# Fitting an antibody to YhbY, mutant by mutant

An aspartate stands out from one helix of YhbY, a charged side chain with small alanines on either side. YhbY is a gammaproteobacterial RNA-binding protein involved in ribosome assembly, and our binder is an antibody Fv that starts out docked over this helix. Every structure and outcome here is a computer prediction, and nothing has been measured at the bench.

Target sequence: MSLQARERRNLRRVGHHLDPVVTIGDGGVSDGVIAETNRALKDHELIKVRLPAVEREDRRALADALCAACRAELVQSIGRIVLIYRAAAEPDPNKSNVLRHQLAR

Starting antibody: VH: EVQLQQSGAELVKPGSSVKISCKTSGDTSTAGVMNWVKQSHGKSLEWIGNIFPFSGGTRYNQKFKGKATLTVDKSSSTAYIQLNSLTSEDSAVYYCARIDASVFTVESIGFFYWGQGTTLTVSS VL: DIVMTQSPASLSASVGDTVTITCRASEFGSFAPTWYQQKQGGSPQLLVYATSKLADAVPSRFSGSGSGTQFSLKINRLQPEDFGTYYCQHYRYFRSAFGGGTKLEIK

Predicted structure:
Amino acid sequence: MSLQARERRNLRRVGHHLDPVVTIGDGGVSDGVIAETNRALKDHELIKVRLPAVEREDRRALADALCAACRAELVQSIGRIVLIYRAAAEPDPNKSNVLRHQLAR
Amino acid sequence: EVQLQQSGAELVKPGSSVKISCKTSGDTSTAGVMNWVKQSHGKSLEWIGNIFPFSGGTRYNQKFKGKATLTVDKSSSTAYIQLNSLTSEDSAVYYCARIDASVFTVESIGFFYWGQGTTLTVSS
Amino acid sequence: DIVMTQSPASLSASVGDTVTITCRASEFGSFAPTWYQQKQGGSPQLLVYATSKLADAVPSRFSGSGSGTQFSLKINRLQPEDFGTYYCQHYRYFRSAFGGGTKLEIK
Repeated sequence: MSLQARERRNLRRVGHHLDPVVTIGDGGVSDGVIAETNRALKDHELIKVRLPAVEREDRRALADALCAACRAELVQSIGRIVLIYRAAAEPDPNKSNVLRHQLAR
Repeated sequence: EVQLQQSGAELVKPGSSVKISCKTSGDTSTAGVMNWVKQSHGKSLEWIGNIFPFSGGTRYNQKFKGKATLTVDKSSSTAYIQLNSLTSEDSAVYYCARIDASVFTVESIGFFYWGQGTTLTVSS
Repeated sequence: DIVMTQSPASLSASVGDTVTITCRASEFGSFAPTWYQQKQGGSPQLLVYATSKLADAVPSRFSGSGSGTQFSLKINRLQPEDFGTYYCQHYRYFRSAFGGGTKLEIK
């Protein structure tokens, strides 16, 4: 089930100030990148990923590949940065970017 | 082990549409990109495009834009190609093919898994 | 888009021969082509990826090589099961193009 428009808007708002925590390099979506991304999604649920300096269509292909490998939703793409989301089964209120934002309300 | 099973041969009239299916079985890690390939009788292989099953993102060979539409049904692990406005030039064998889900390098990914092919005949 | 030009289009050879099939990319760049074998009536099967890596269960008499825009598939000591059609493929950022194919026939 895909994210609905309201959910996407809320996630974009929450993610606005996040710094990238994963970088896709020249090796593409490697096992190491996948493992790092899965760990970050488990901890934070919403993260930014930096893509390599390649053409836009190629950047999108890499983002799609990472999302497929990690079972994550692509929330937003701006330049070389993508915002991706995967709800954790047991989100940590001290680490989840979604929960921490809600608690600050 | 990943296996790809395609729907059966199709005999159709010019101007019609057809939808060919490709079902994935075995280890169903959904990371693999589904590609579609056309082979006209006695001719070379032509890449049509691909679809990422999780995101639904597609890429098309420019030659097939407007002719082919790629979709996926995640719940049944089935990918589809729809071909529209059929002519005799669309008569061919159509294959689905997947990359290996464990390797997402930018330039060294082969199609490790192939369907058996679906023969499309458009009567003249 | 990248065009892969494969030669020869057809090739006759005897069991025991060594043959070489070539593939040229239309643009200079770092490419790691893939090679497939297709026997009559069957689907293509992966032989070589990343220029020179053999797929599982592929005999060592097959080898891939090349750099820049020029790439080759070499088959040593041809066996009866090696006859069929061979394709090179460019695959980069999940976009692909195939060469025109080389039909390898028994002489």

Numbering runs sequentially along each chain, without an antibody numbering scheme. Antibody residues are marked heavy or light, and unmarked residues belong to the target.

The aspartate is D64. It starts with a hydrogen bond to heavy S55 and a salt bridge to heavy R59, while heavy F52, heavy F104 and light F94 gather around neighboring A65. Light Y93 lies against D58 and L62, and light R95 pairs with E57. Each mutant is compared with the baseline, the best design up to that point.

## 1. Heavy F52G

Heavy F52G is predicted to impair binding. The phenylalanine, in CDR-H2, rests against D64 and A65, and with glycine there the model cannot place the antibody reliably. Removing the ring probably leaves that part of the helix uncovered and may loosen the loop. The starting design remains the baseline.

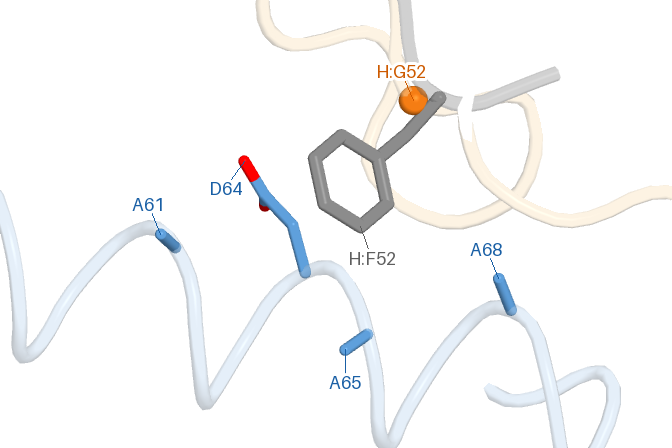
Heavy F52G overlaid on the earlier pose near A61, D64, A65 and A68, with the old side chain in gray, the new in orange and the target in blue. In every panel, a dashed line is a polar contact in that particular model; some don't hold up in repeat predictions, and the text doesn't count them.

## 2. Heavy T30P

Heavy T30P is predicted to be tolerated, with no clear gain. The CDR-H1 threonine only grazes R71, whereas proline sits against it. Heavy F54 also reaches C67, and heavy K65 forms a salt bridge with E57. These extra contacts do not add up to an advantage, so the baseline stays.

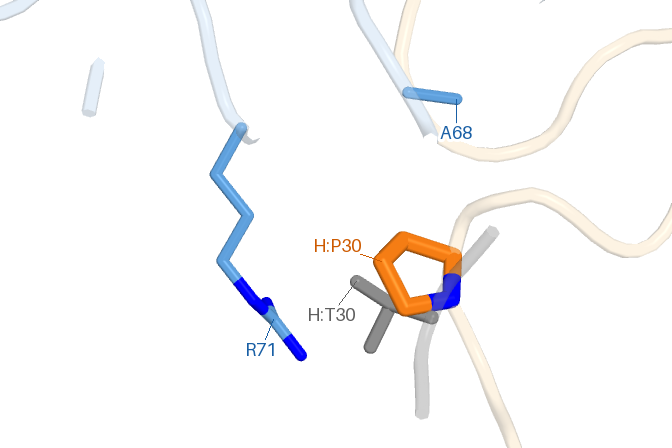
Heavy T30P beside A68 and R71.

## 3. Heavy T105S

Heavy T105S is predicted to improve binding. The threonine, in CDR-H3, has no lasting contact with the target, but serine hydrogen-bonds to D31 and the backbone of V29. The pose shifts: heavy V106 makes a backbone-to-backbone hydrogen bond with V29, and heavy E107 meets S30 and bonds to the D31 backbone. In exchange, heavy F54 leaves R71 and heavy R59 loses its salt bridge to D64.

Serine keeps the hydroxyl and sheds a methyl group, which plausibly lets CDR-H3 settle closer to the target loop. This mutant becomes the baseline.

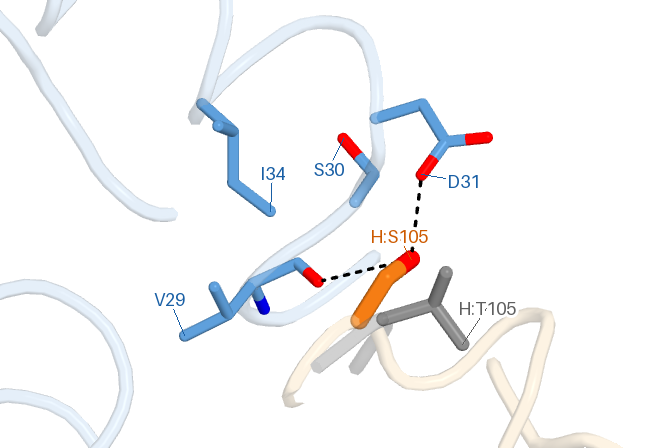
Heavy T105S with V29, S30, D31 and I34, the old binder superimposed on the new pose.

## 4. Heavy F54P and light R92S

With heavy F54P and light R92S, the antibody is predicted to bind much more weakly. In the baseline, heavy F54 covers A68 and light R92 only brushes D26. The mutant has no dependable pose. Trading a ring for a backbone-constraining proline is a plausible cause, but the light mutation may contribute. Neither is kept.

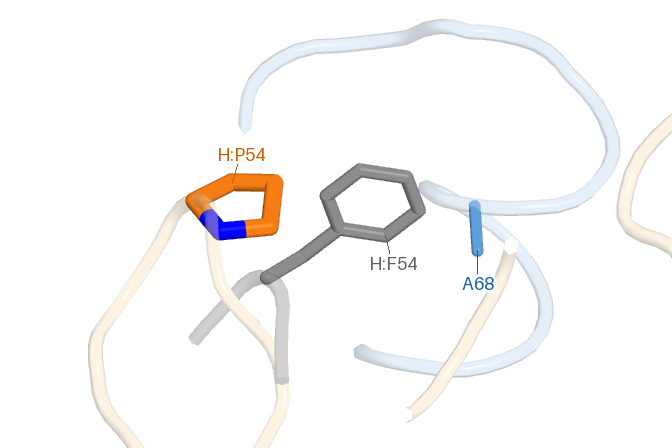
Heavy F54P next to A68.

## 5. Heavy S105F and V106I

Heavy S105F with heavy V106I is computed to be strongly unfavorable. These positions hold CDR-H3 to V29 and D31 through hydrogen bonds, and the mutant finds no convincing placement. Phenylalanine has no hydroxyl to offer, and both replacements add bulk, so crowding is a reasonable guess. The baseline is unchanged.

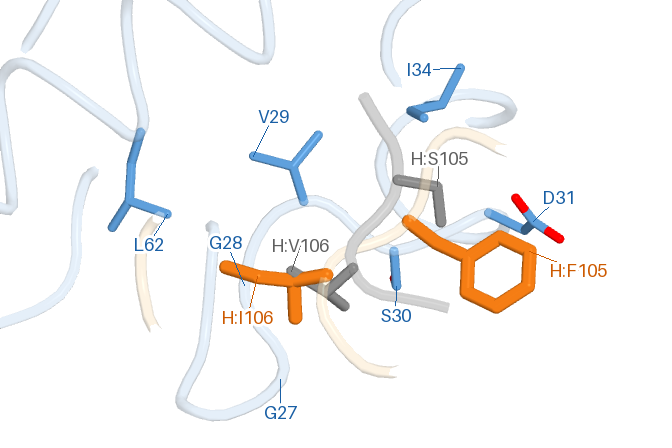
Heavy S105F and V106I among G27 through D31, I34 and L62.

## 6. Heavy F104L and light Y93R

The combination of heavy F104L and light Y93R is predicted to be very damaging. Heavy F104 lies across A65, A68 and A69, while light Y93, in CDR-L3, nestles among G28, P52, V54, D58 and L62. Without those rings, the pose becomes uncertain. Leucine offers less surface, and arginine brings charge to a largely nonpolar patch. Either could be responsible, and both are dropped.

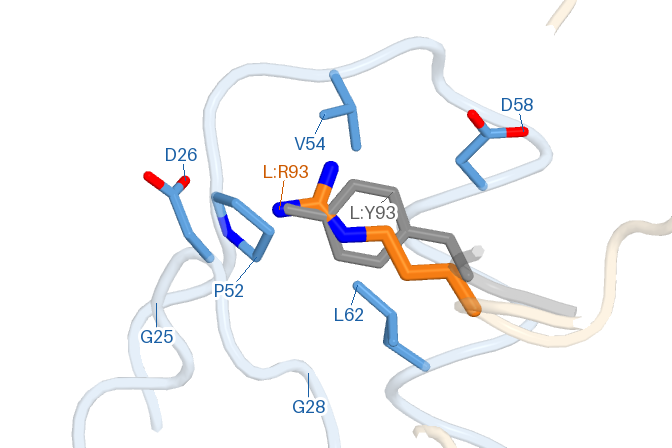
Light Y93R overlaid on the earlier pose, near D26, G28, P52, V54, D58 and L62.

## 7. Heavy S108R and light Y91F

Heavy S108R plus light Y91F is predicted to bind more tightly. Serine at heavy 108 has no steady partner on the target, whereas arginine forms a salt bridge with D31. Heavy V106 also gains contact with S30. Light 91 stays out of regular contact as either residue. The new charge pair is the more visible explanation, though the mutations are not tested apart. Both enter the baseline.

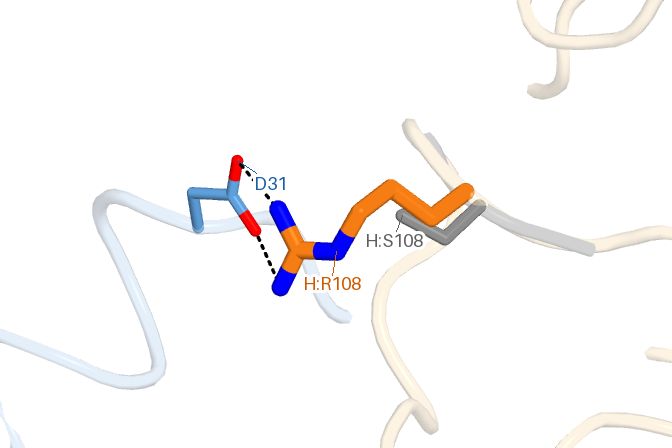
Heavy S108R and the target's D31.

## 8. Light Y93F

Light Y93F leaves predicted binding about where it was. Removing the hydroxyl costs a hydrogen bond to the D26 backbone, and contact with D58 goes too. The ring still lies against D26, G28, V54 and L62, and now touches P52. This suggests that the ring matters more than its hydroxyl. The baseline keeps tyrosine.

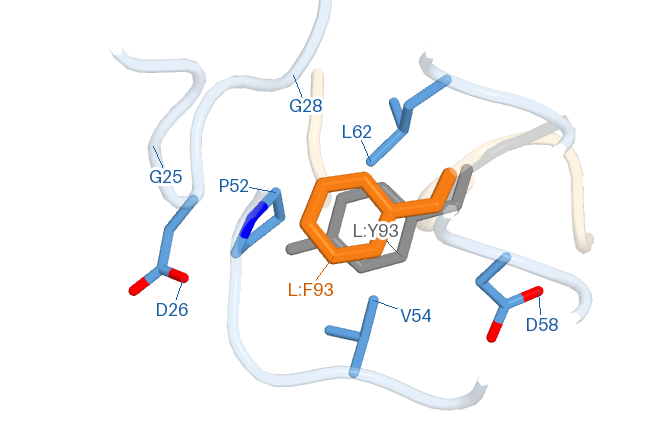
Light Y93F surrounded by D26, G28, P52, V54, D58 and L62.

## 9. Heavy F52R and light F94D

Together, heavy F52R and light F94D are predicted to impair binding severely. Both phenylalanines cover A61 and A65, with heavy F52 also touching D64, and no reliable pose survives their replacement. Arginine might seem a good match for D64, but alanines give a charged group nothing to pair with, which could penalize either mutation. The baseline stands.

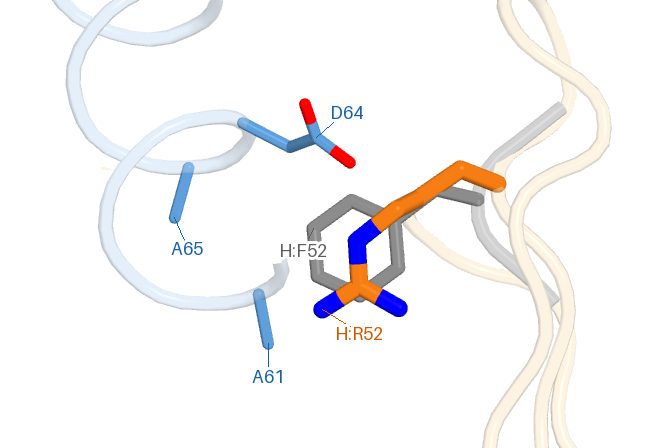
Heavy F52R superimposed on the earlier pose beside A61, D64 and A65.

## 10. Heavy R108H and light S30N

Heavy R108H with light S30N is predicted to be roughly neutral. Histidine replaces the salt bridge to D31 with a hydrogen bond. In CDR-L1, asparagine retains the serine's contact with G27 and adds a hydrogen bond to the D26 backbone. Perhaps D31 accepts either partner, or perhaps a loss and a gain cancel. Neither mutation is carried forward.

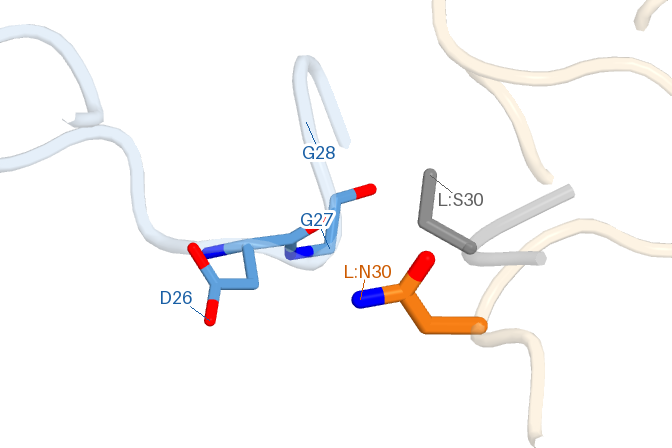
Light S30N alongside D26, G27 and G28.

## 11. Heavy A31N and G56D

Heavy A31N and heavy G56D are predicted to be advantageous as a pair. Neither position, in CDR-H1 and CDR-H2 respectively, touches the target consistently before or after. Elsewhere, heavy S105 gains contact with S30 but loses a hydrogen bond to the D31 backbone, and light F94 leaves A61. The contacts do not explain the gain. This mutant is the new baseline.

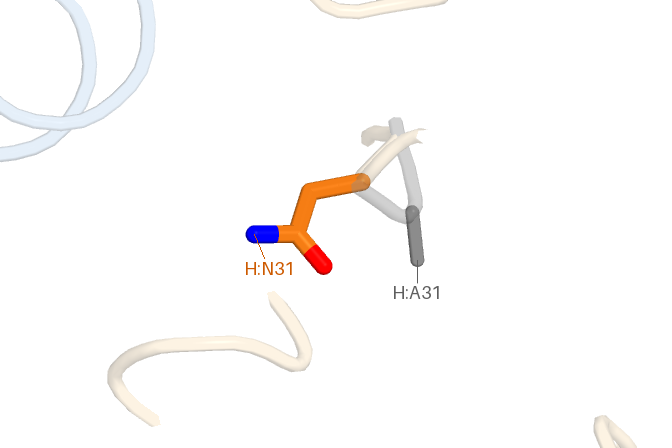
Heavy A31N, with no target residue near enough to draw.

## 12. Heavy E107R and light R95K

Heavy E107R with light R95K is computed to be highly unfavorable. Heavy E107 sits close to the like-charged D31, so reversing its charge looks attractive. Yet the glutamate also touches S30 and bonds to the D31 backbone, and arginine holds no steady contact at all.

Light R95 forms salt bridges with both E57 and D58, while lysine keeps only E57, perhaps because its compact tip spans less than arginine's broad one. Heavy F104 also slips from A65 toward A69. The cost cannot be divided between the mutations, and the baseline takes neither.

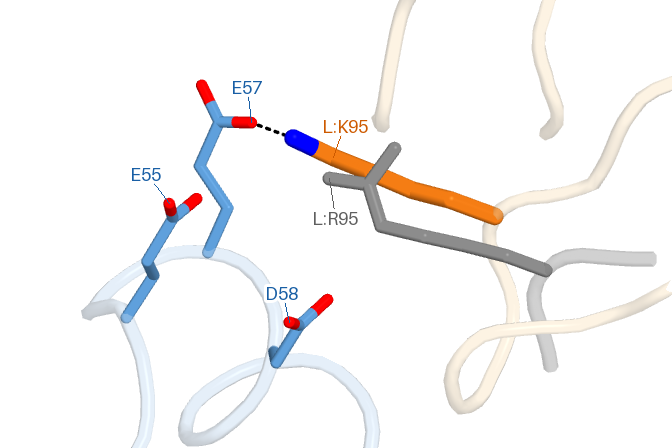
Light R95K near E55, E57 and D58.

## 13. Heavy F54H

On its own, heavy F54H is predicted to weaken binding. Phenylalanine leans on D64 and A68, but histidine keeps no stable contact. Farther away, heavy S105 no longer nestles against S30 and D31, though it regains a bond to the D31 backbone, and light Y93 leaves G28. A smaller, more polar ring seems a poorer cover for this helix. The phenylalanine stays.

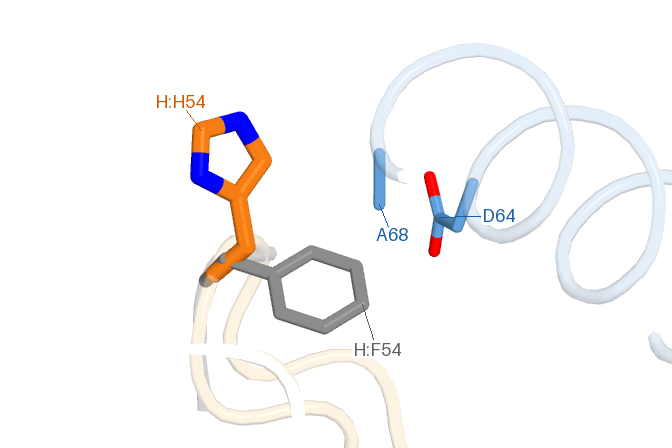
Heavy F54H with D64 and A68.

## 14. Heavy R59H and S105V

The mutant carrying heavy R59H and heavy S105V is predicted to bind more weakly. Histidine keeps the arginine's contact with A61, adds R60 and hydrogen-bonds to D64. Valine still touches S30 and D31 but cannot supply the serine's hydrogen bond to D31. The pose shifts, and heavy V106 leaves G28.

Valine is branched like the original threonine, which fits a preference for a small hydroxyl side chain at heavy 105, though heavy R59H could share the blame. The baseline holds.

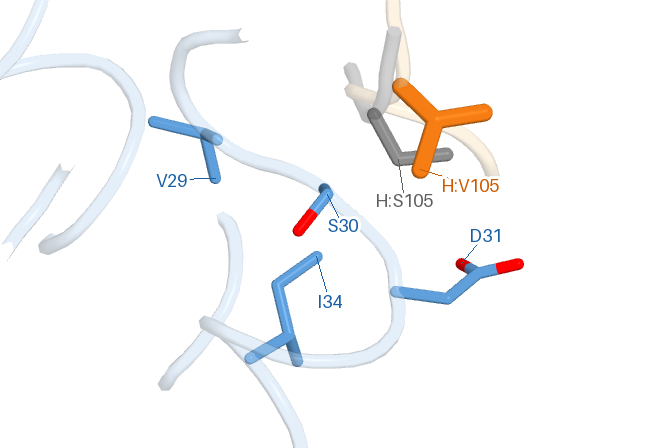
Heavy S105V beside V29, S30, D31 and I34.

## 15. Heavy V106G and light Y93I

Heavy V106G with light Y93I is predicted to be severely damaging. The valine lies along G28, V29 and S30, and glycine loses all of this, including the backbone hydrogen bond to V29. Isoleucine retains only D58 from the tyrosine's broad footprint. Both mutations strip contacts from the same target loop, which probably explains the size of the drop. Neither is adopted.

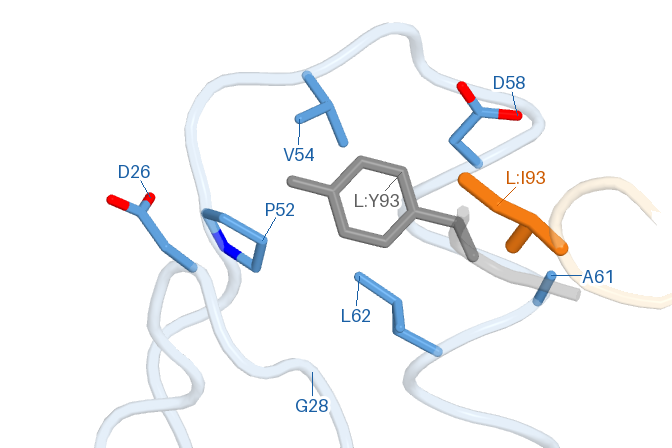
Light Y93I with D26, G28, P52, V54, D58, A61 and L62.

## 16. Heavy F52P

Heavy F52P is predicted to impair binding sharply. Proline keeps none of the ring's contacts with A61, D64 and A65. Heavy F54 picks up A65 and light F94 picks up A61, but heavy S55 loses its backbone hydrogen bond to R60 and heavy R59 leaves A61. As with glycine, the missing ring is a likely cause, and proline may also distort CDR-H2. The baseline is retained.

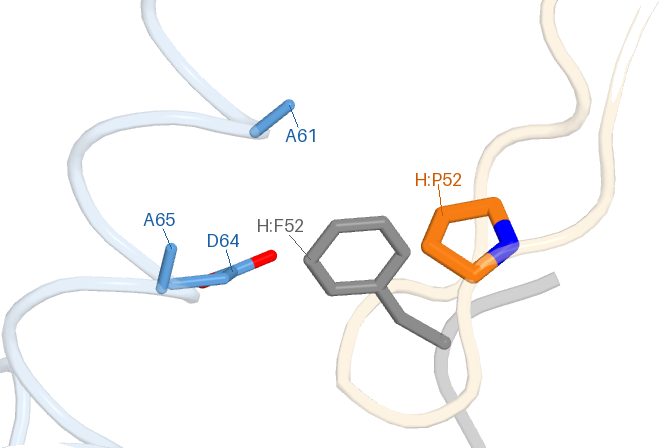
Heavy F52P near A61, D64 and A65.

## 17. Heavy F54H and V106S

Pairing heavy F54H with heavy V106S is computed to be unfavorable. Histidine touches D64 this time but still misses A68. Serine preserves the backbone-to-backbone bond with V29 and adds hydrogen bonds to the G27 and V29 backbones, while giving up the valine's snug fit along G28 to S30. Heavy F54H alone is already predicted to hurt, so the serine's own effect is unclear. Neither mutation is kept.

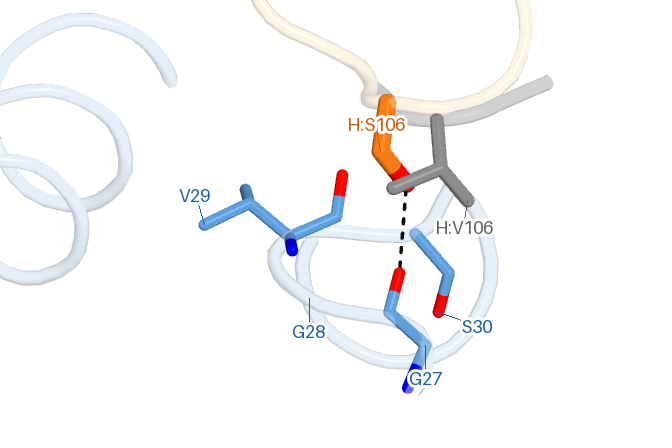
Heavy V106S along G27, G28, V29 and S30.

## What the predictions favor

The best design overall is mutant 11, which carries heavy A31N, G56D, T105S and S108R, plus light Y91F. It is predicted to bind far more tightly than the starting antibody, with moderate confidence in the modelled interface.

Final antibody: VH: EVQLQQSGAELVKPGSSVKISCKTSGDTSTNGVMNWVKQSHGKSLEWIGNIFPFSDGTRYNQKFKGKATLTVDKSSSTAYIQLNSLTSEDSAVYYCARIDASVFSVERIGFFYWGQGTTLTVSS VL: DIVMTQSPASLSASVGDTVTITCRASEFGSFAPTWYQQKQGGSPQLLVYATSKLADAVPSRFSGSGSGTQFSLKINRLQPEDFGTYYCQHFRYFRSAFGGGTKLEIK

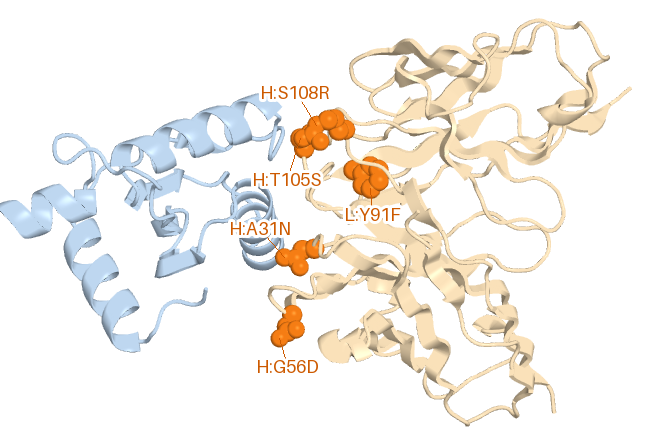
The final complex, with the target in pale blue, the antibody in pale orange and side chains that differ from the start as orange spheres.

Over the helix bearing A61, D64, A65 and A68, the predictions favor large nonpolar rings. Single mutants support phenylalanine at heavy 52 and 54, while the case for heavy F104 and light F94 rests on paired mutations. At light 93, either tyrosine or phenylalanine suits the patch around V54 and L62.

Along G28 to D31, they favor a close-fitting CDR-H3, with a small hydroxyl side chain at heavy 105 and a backbone hydrogen bond from heavy V106 to V29. The target's acids take polar partners: arginine or possibly histidine at heavy 108 for D31, heavy S55 for D64, and light R95 for E57 and D58.

The predictions argue against shrinking the rings, putting proline in their place or bringing charge onto the alanines. They also caution against adding bulk at heavy 105 and 106, and against reversing the charge of heavy E107 merely because an aspartate is nearby.